# Shaping an antibody Fv against TnpV

An arginine stands amid the nonpolar side chains of a helical surface on the TnpV protein of Eubacteriales. The starting antibody Fv meets it with a salt bridge, a backbone hydrogen bond and packed leucines. The structures described here, and the effect of every sequence change, are computed predictions rather than measurements.

Target sequence: MSYLITYTNVNGYLIPNLTFKSGEQMEQLGKYGFLRRDYLKNHKNSLYQVMLLQDTIGGHLLEVDKVARAREEVILKQLEEKEPLSDKEADQMAWVRAANQHRAIAEEIILRELL

Starting design: VH: QVQLVQSGAEVKKPGSSVKVSCKASGGTFSNYDLSWVRQAPGQGLEWMGGIIPAIDVANYAQKFQGRVTITADESTSTAYMELSSLRSEDTAVYYCARHGLFAGLALGIWGQGTMVTVSS VL: DIQMTQSPSTLSASVGDRVTITCRASRDISSYLAWYQQKPGKAPKLLIYLTRKLHSGVPSRFSGSGSGTEFTLTISSLQPDDFATYYCQQADSSLPYTFGGGTKVEIK

The two are predicted to dock like this:
Amino acid sequence: MSYLITYTNVNGYLIPNLTFKSGEQMEQLGKYGFLRRDYLKNHKNSLYQVMLLQDTIGGHLLEVDKVARAREEVILKQLEEKEPLSDKEADQMAWVRAANQHRAIAEEIILRELL
Amino acid sequence: QVQLVQSGAEVKKPGSSVKVSCKASGGTFSNYDLSWVRQAPGQGLEWMGGIIPAIDVANYAQKFQGRVTITADESTSTAYMELSSLRSEDTAVYYCARHGLFAGLALGIWGQGTMVTVSS
Amino acid sequence: DIQMTQSPSTLSASVGDRVTITCRASRDISSYLAWYQQKPGKAPKLLIYLTRKLHSGVPSRFSGSGSGTEFTLTISSLQPDDFATYYCQQADSSLPYTFGGGTKVEIK
């Protein structure tokens, strides 16, 4: 049995064209799932290839994406309690800047665990 | 592998305070949130609060708000829980436990527990 | 706060029995549910996270299912080591995290 592995660009990320369950799962990834995949591909390639062949990579990446999003929401809620965001209707740009900073902090924490 | 080692058992008078420590080893302390969970004799588990060391933010269950303070010292990889105005119903085993990304926000690693007895 | 209701509170069973414990959340928690085992005098031990994912070292006779507000822990063939108290916990993005009241599995 032979596999043909080609790639399709999805939302700026290269996704392998798989006929397995993992191919379908990878179409549903958010940013943390894609970042985890790229880390494995570039820095743990032997493991990545084994997971591809065993059809376990898609499930792993969906799990990572799901838990990373839940953790992000916890961190963001805690940041807002400590540093409340400004009134969005009164000053939308100040709100956007503060919200983006909170997201950057949360992302940095999560990526330290993920990568 | 990560271990959580807690300070030893304490006997306290009503109205006093207790401070329990939880030292992490074998991993990066600031990457992981910590929770404090207590269990009175013969009772279930009760989440008291936790801390996100990376942003130095603690959070508390409403029942303990105002009596509990949770802190962390990254330089020593140690978290602390201080409970004040102790009552006899605070007699319990106090656990620290670690959240982690790869445990789906569940508490994957637990300390051994610290018995705190509040009696006259 | 999200209330977690476990049933039954106590369960008598024999070695080899199939055991099912249920946990109900007061609101939708998606799949953010964990199960813990605790033996007397010991710290709780994580069994299952994300409703159905086995934690490292947990025997395959343990399984989890459910979603949203209704969840189950199943032990397919009860072993002597499985007589313990079991707790569910929601670990949704909403604080506080909350535990169910526990289910004590006793020898029949």

Binder residues are marked HC (heavy chain) or LC (light chain). Unmarked residues, including that arginine, Arg71, belong to the target. Numbering runs sequentially along each chain. Each variant is made from, and compared with, the baseline, meaning the best design so far.

1. HC Leu105, in CDR-H3, rests against Ala70 and Arg71. Is aspartate in its place a gain or a loss for binding? It is a predicted loss, and leucine stays. The variant has no reliable placement on the target, so its contacts are unknown. Any attraction to Arg71 probably fails to repay the cost of burying a charge and losing nonpolar packing.

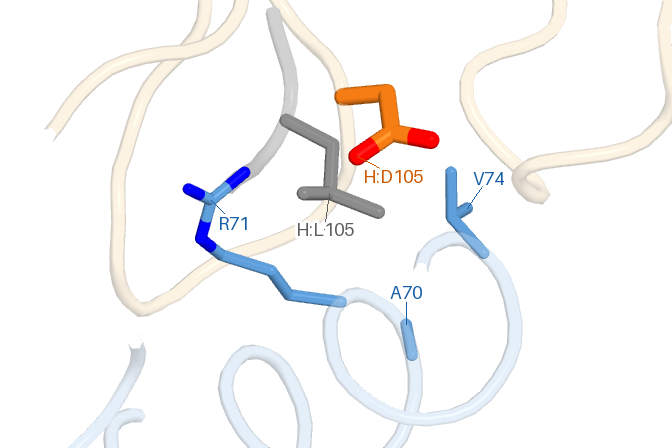
Aspartate (orange) in place of HC Leu105 (gray) is overlaid on the earlier pose, with target Ala70, Arg71 and Val74 in blue. In every panel, a dashed line is a polar contact in that particular model; some don't hold up in repeat predictions, and the text doesn't count them.

2. HC Ile52 lies against Ile75 and Gln78, and LC Leu95 also meets Gln78. With aspartate in place of HC Ile52 and isoleucine in place of LC Leu95, is binding predicted to be stronger? No, it appears far weaker, and both mutations are dropped. No dependable pose emerges. A carboxylate beside nonpolar Ile75 is a plausible cause, but the two effects cannot be separated.

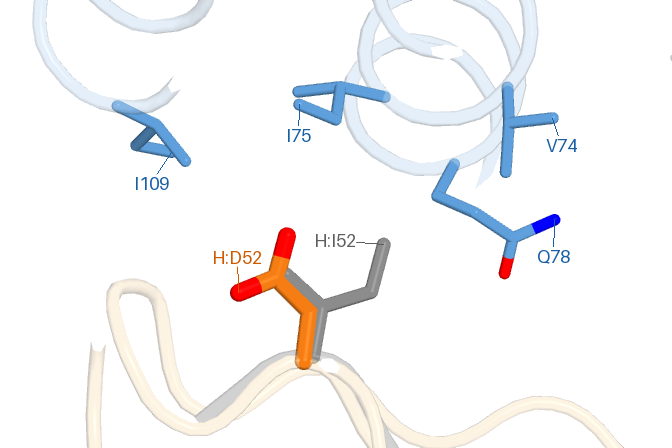
Aspartate in place of HC Ile52 is overlaid on the earlier pose near Val74, Ile75, Gln78 and Ile109.

3. HC Asp33 forms the salt bridge with Arg71, while the framework residue LC Tyr49 hydrogen-bonds to Glu63. Does serine in place of each damage the interface? Yes, predicted binding suffers badly, and the baseline stands. The resulting pose is uncertain. Serine is short and uncharged, so both interactions may be lost, though neither mutation can be blamed individually.

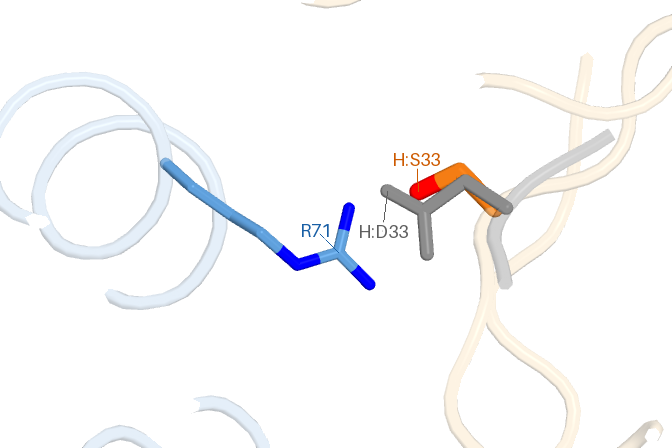
Serine in place of HC Asp33 is shown with Arg71.

4. LC Ser93, in CDR-L3, touches Glu73. Compared with the baseline, does glutamate in its place improve binding? No, computed binding is on a par, and serine stays. The glutamate meets Ala70 as well as Glu73, and CDR-H3 adds contacts with Val67, Glu113 and Leu114. Bringing two acidic side chains together may offset the extra packing.

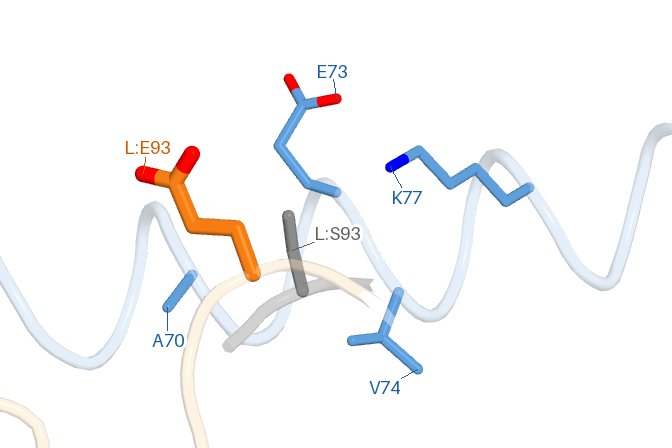
Glutamate in place of LC Ser93 is shown with Ala70, Glu73, Val74 and Lys77.

5. LC Tyr97, also in CDR-L3, only grazes Val74. Is a variant with leucine in its place going to bind worse? Yes, far worse by prediction, so tyrosine remains. The complex cannot be modelled with confidence, and so faint a contact does not explain the drop. The ring may instead support the neighboring loops or the pairing of the two chains.

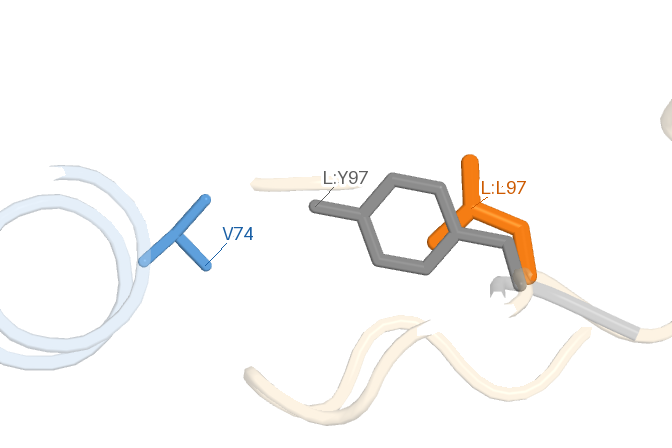
Leucine in place of LC Tyr97 is shown with Val74.

6. Next door, LC Pro96 makes no consistent contact with the target. Is glycine in its place a gain or a loss? It is a predicted gain, and this variant becomes the baseline. Glycine makes no consistent contact either, but the interface shifts. HC Leu101 gains a backbone hydrogen bond to Glu113, HC Phe102 reaches Leu114, and HC Leu105 trades Ala70 for Val67, while HC Ile52 loosens from Ile75 and Gln78. A more flexible loop may let the Fv settle differently, although the same new contacts bring no benefit in variant 4.

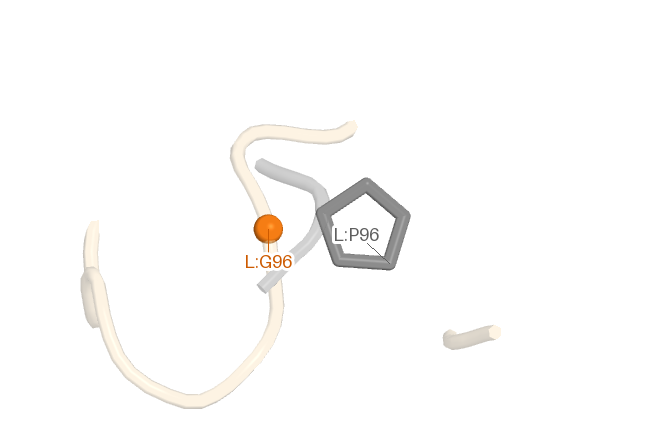
Glycine in place of LC Pro96 is shown with the old binder overlaid on the new pose and no target residue near enough to draw.

7. LC Tyr32, in CDR-L1, now leans on Lys66. Is phenylalanine in its place predicted to strengthen binding? Yes, it appears to, and the mutation joins the baseline. The ring covers Lys66, Val67 and Ala70. LC Ser30 gains a hydrogen bond to Lys66, while LC Tyr49 loses its packing against Glu63. Removing the hydroxyl probably lets the ring fit this largely nonpolar patch more snugly.

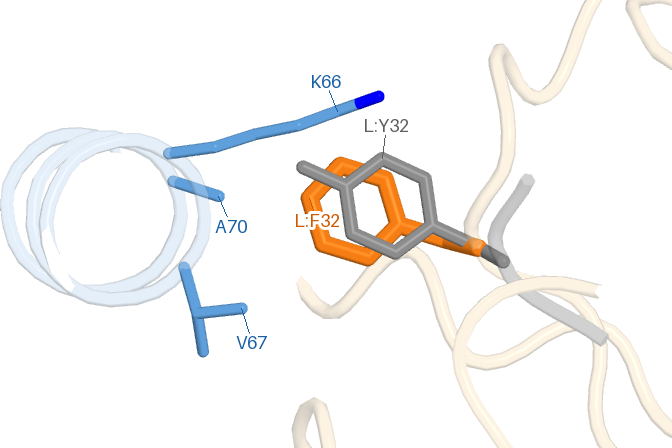
Phenylalanine in place of LC Tyr32 is shown with Lys66, Val67 and Ala70.

8. HC Asn31 touches Arg112 and hydrogen-bonds to Arg71 through its own backbone. Does glutamine in its place damage the interface? No, predicted binding holds, though without a gain the baseline keeps asparagine. Glutamine preserves both contacts and adds a hydrogen bond to the backbone of Arg112, which may merely replace one made with water.

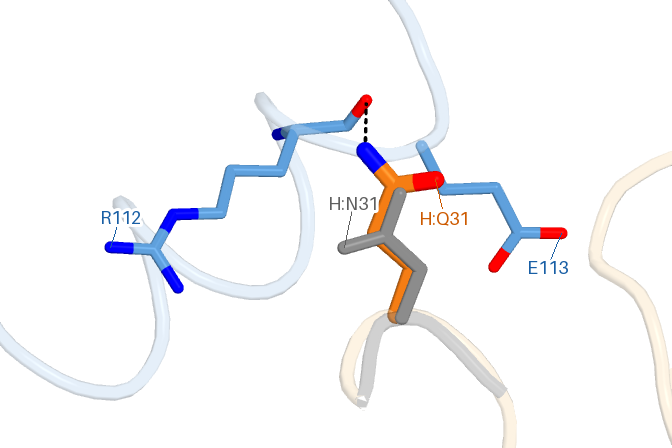
Glutamine in place of HC Asn31 is shown with Arg112 and Glu113.

9. LC Ser30 hydrogen-bonds to Lys66. Does aspartate in its place improve on the baseline? No, modelled binding is about level, and serine stays. The hydrogen bond becomes a salt bridge, but the cost of stripping water from the charges may cancel their attraction.

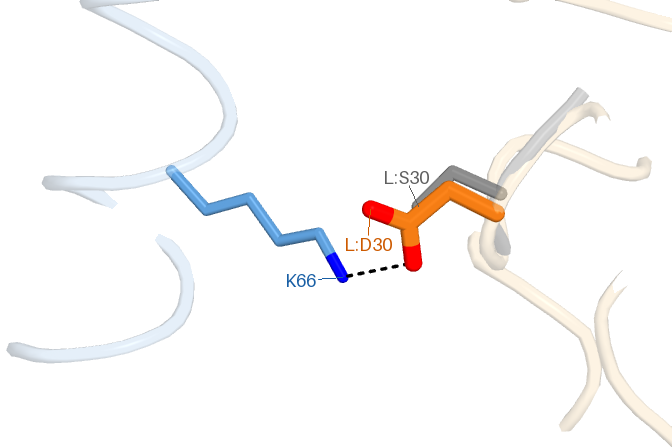
Aspartate in place of LC Ser30 is shown with Lys66.

10. HC Ala54 sits against Ile109, and LC Phe32 covers Lys66, Val67 and Ala70. With lysine in place of HC Ala54 and leucine in place of LC Phe32, is binding going to be worse? Yes, it is predicted to be worse, and neither is kept. Lysine still meets Ile109 but brings its positive charge near Arg112, while leucine only skims Val67 and Ala70. Elsewhere, HC Ile52 regains packing as HC Asn31 and HC Phe102 lose some. Repulsion, loss of the ring or both could be responsible.

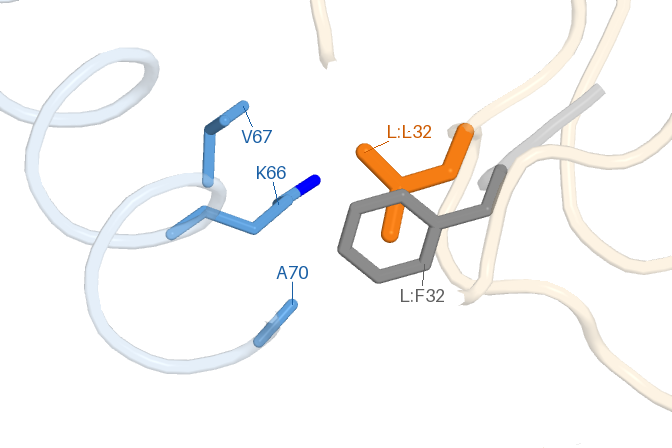
Leucine in place of LC Phe32 is shown with Lys66, Val67 and Ala70.

11. HC Phe102, in CDR-H3, nestles among Arg36, His60, Val64 and Leu114. Is leucine in its place a gain or a loss? Seemingly neither: the prediction is a wash, and the baseline is unchanged. Leucine keeps only Arg36 and Leu114, but neighboring HC Leu101 picks up Ala68 and Ile110, which may compensate.

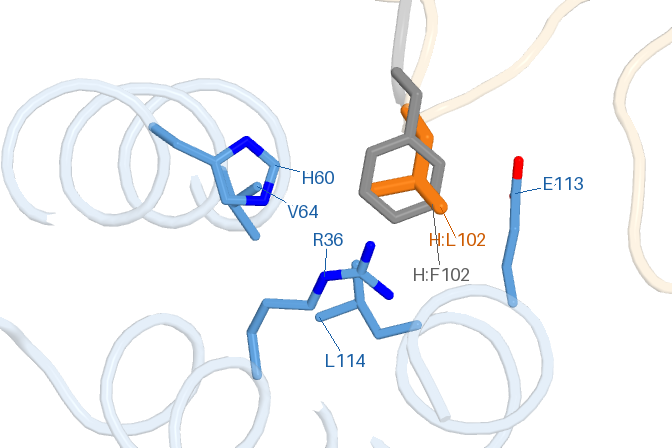
Leucine in place of HC Phe102 is shown with Arg36, His60, Val64, Glu113 and Leu114.

12. HC Gly100 just brushes Glu113. Is a variant with serine in its place predicted to bind more strongly? No, it appears comparable, and glycine stays. Serine hydrogen-bonds to Glu113, perhaps offering that carboxylate little more than water does.

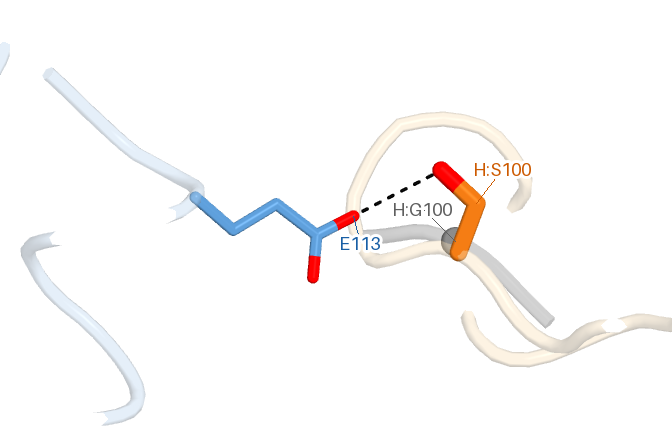
Serine in place of HC Gly100 is shown with Glu113.

13. HC Asp56, in CDR-H2, now makes only glancing contact with Lys82. Does glutamine in its place harm the interface? No, binding is expected to stay about the same, and the baseline keeps aspartate. Glutamine finds no lasting partner on the target, suggesting that this side chain contributes little.

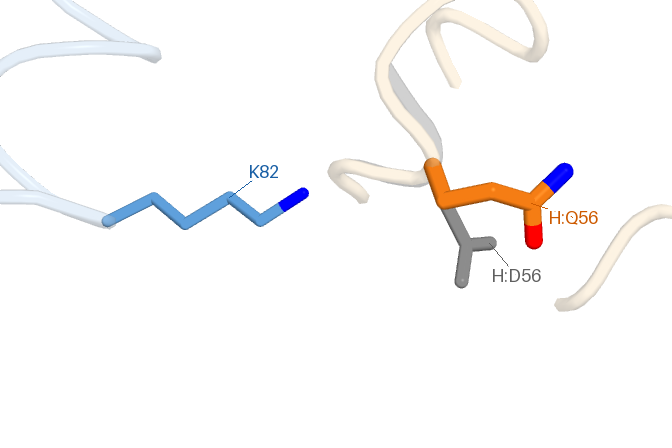
Glutamine in place of HC Asp56 is shown with Lys82.

14. HC Leu105 now presses against Val67 and Arg71. Compared with the baseline, does threonine in its place improve binding? No, predicted binding declines sharply, and leucine remains. There is no trustworthy pose to inspect. Both threonine and the earlier aspartate are smaller and more polar than leucine, so this position probably needs nonpolar bulk.

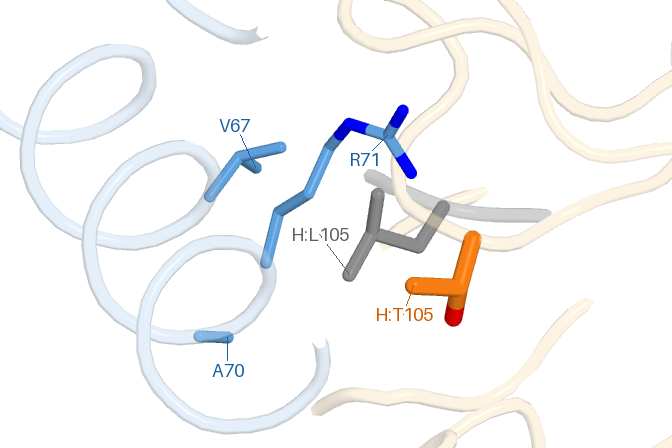
Threonine in place of HC Leu105 is shown with Val67, Ala70 and Arg71.

15. HC Ile52 scarcely reaches Val74, Ile75 and Gln78, while HC Phe102 contacts Arg36, His60, Val64 and Leu114. Is a variant with leucine in place of each going to bind worse? No, it is predicted to bind better, and both mutations enter the baseline. HC Leu52 settles against Ile75 and Ile109, and HC Leu102 keeps Arg36 and Leu114. HC Asn31 also reaches Ile109, and HC Leu101 exchanges Arg71 for Ala68. Since HC Leu102 alone is neutral in variant 11, the gain probably comes from the fit of HC Leu52, by itself or in combination.

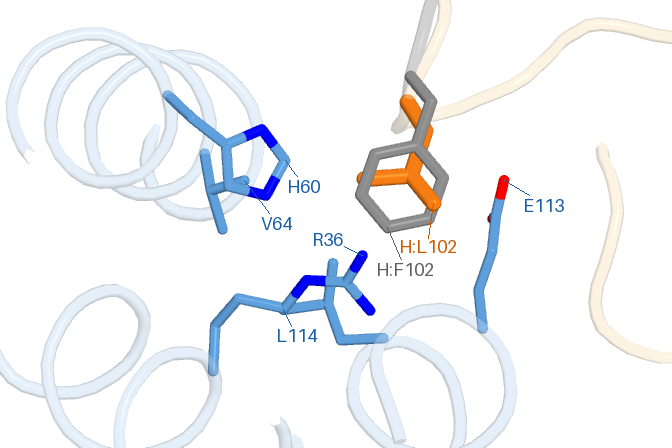
Leucine in place of HC Phe102 is shown among Arg36, His60, Val64, Glu113 and Leu114.

16. LC Lys53 lies against Glu63 and forms a salt bridge with it, while LC Ser94 grazes Val74. Are asparagine in place of LC Lys53 and threonine in place of LC Ser94 together a gain or a loss? Seemingly neither, as computed binding is similar, and they are not adopted. Asparagine hydrogen-bonds to Glu63, and threonine still only grazes Val74. A neutral polar partner may be enough for Glu63.

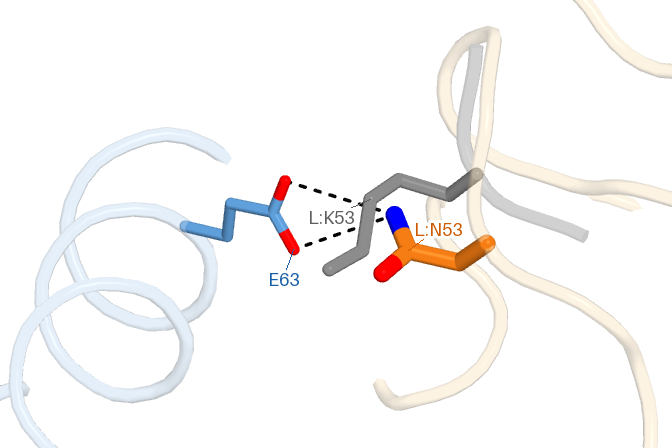
Asparagine in place of LC Lys53 is shown with Glu63.

The best design overall is variant 15, with glycine in place of LC Pro96, phenylalanine in place of LC Tyr32, and leucine in place of both HC Ile52 and HC Phe102. Its interface is modelled with confidence, and it is predicted to bind far better than the starting design.

Final design: VH: QVQLVQSGAEVKKPGSSVKVSCKASGGTFSNYDLSWVRQAPGQGLEWMGGILPAIDVANYAQKFQGRVTITADESTSTAYMELSSLRSEDTAVYYCARHGLLAGLALGIWGQGTMVTVSS VL: DIQMTQSPSTLSASVGDRVTITCRASRDISSFLAWYQQKPGKAPKLLIYLTRKLHSGVPSRFSGSGSGTEFTLTISSLQPDDFATYYCQQADSSLGYTFGGGTKVEIK

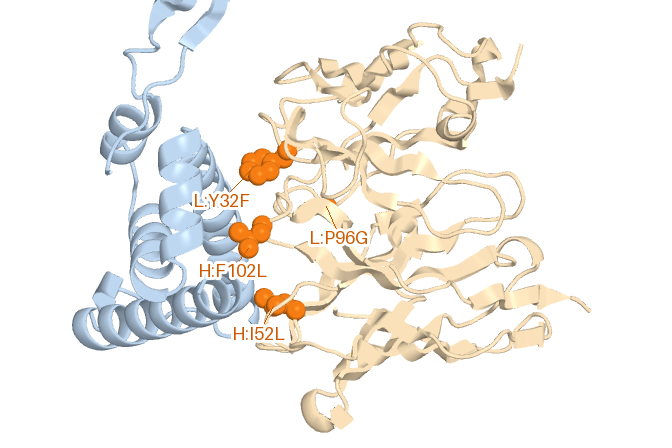
The whole final complex shows the target in pale blue and the binder in pale orange, with side chains that differ from the start as orange spheres.

Against TnpV, the predictions favor well-fitted nonpolar side chains on the helical surface. HC Leu105 covers Val67 and Arg71, HC Leu52 meets Ile75 and Ile109, and LC Phe32 spans Lys66, Val67 and Ala70. HC Leu101, never mutated, packs broadly against Val67, Ala68, Ile110, Glu113 and Leu114, while HC position 102 accepts leucine or phenylalanine. In CDR-L3, glycine at LC position 96 and tyrosine at 97 are favored despite little direct contact.

The favored design also keeps polar partners for the target's charges: HC Asp33 and the HC Asn31 backbone for Arg71, LC Ser30 and LC Ser31 for Lys66, and a hydrogen-bond donor at LC position 53 for Glu63. New side-chain hydrogen bonds or salt bridges from HC positions 31 and 100 or LC position 30 bring no clear predicted benefit. The predictions argue against small polar residues at HC position 105 and leucine at LC position 97. Less certainly, because those mutations come in pairs, they also argue against charges at HC positions 52 and 54, and against giving up HC Asp33, LC Tyr49 or the ring at LC position 32.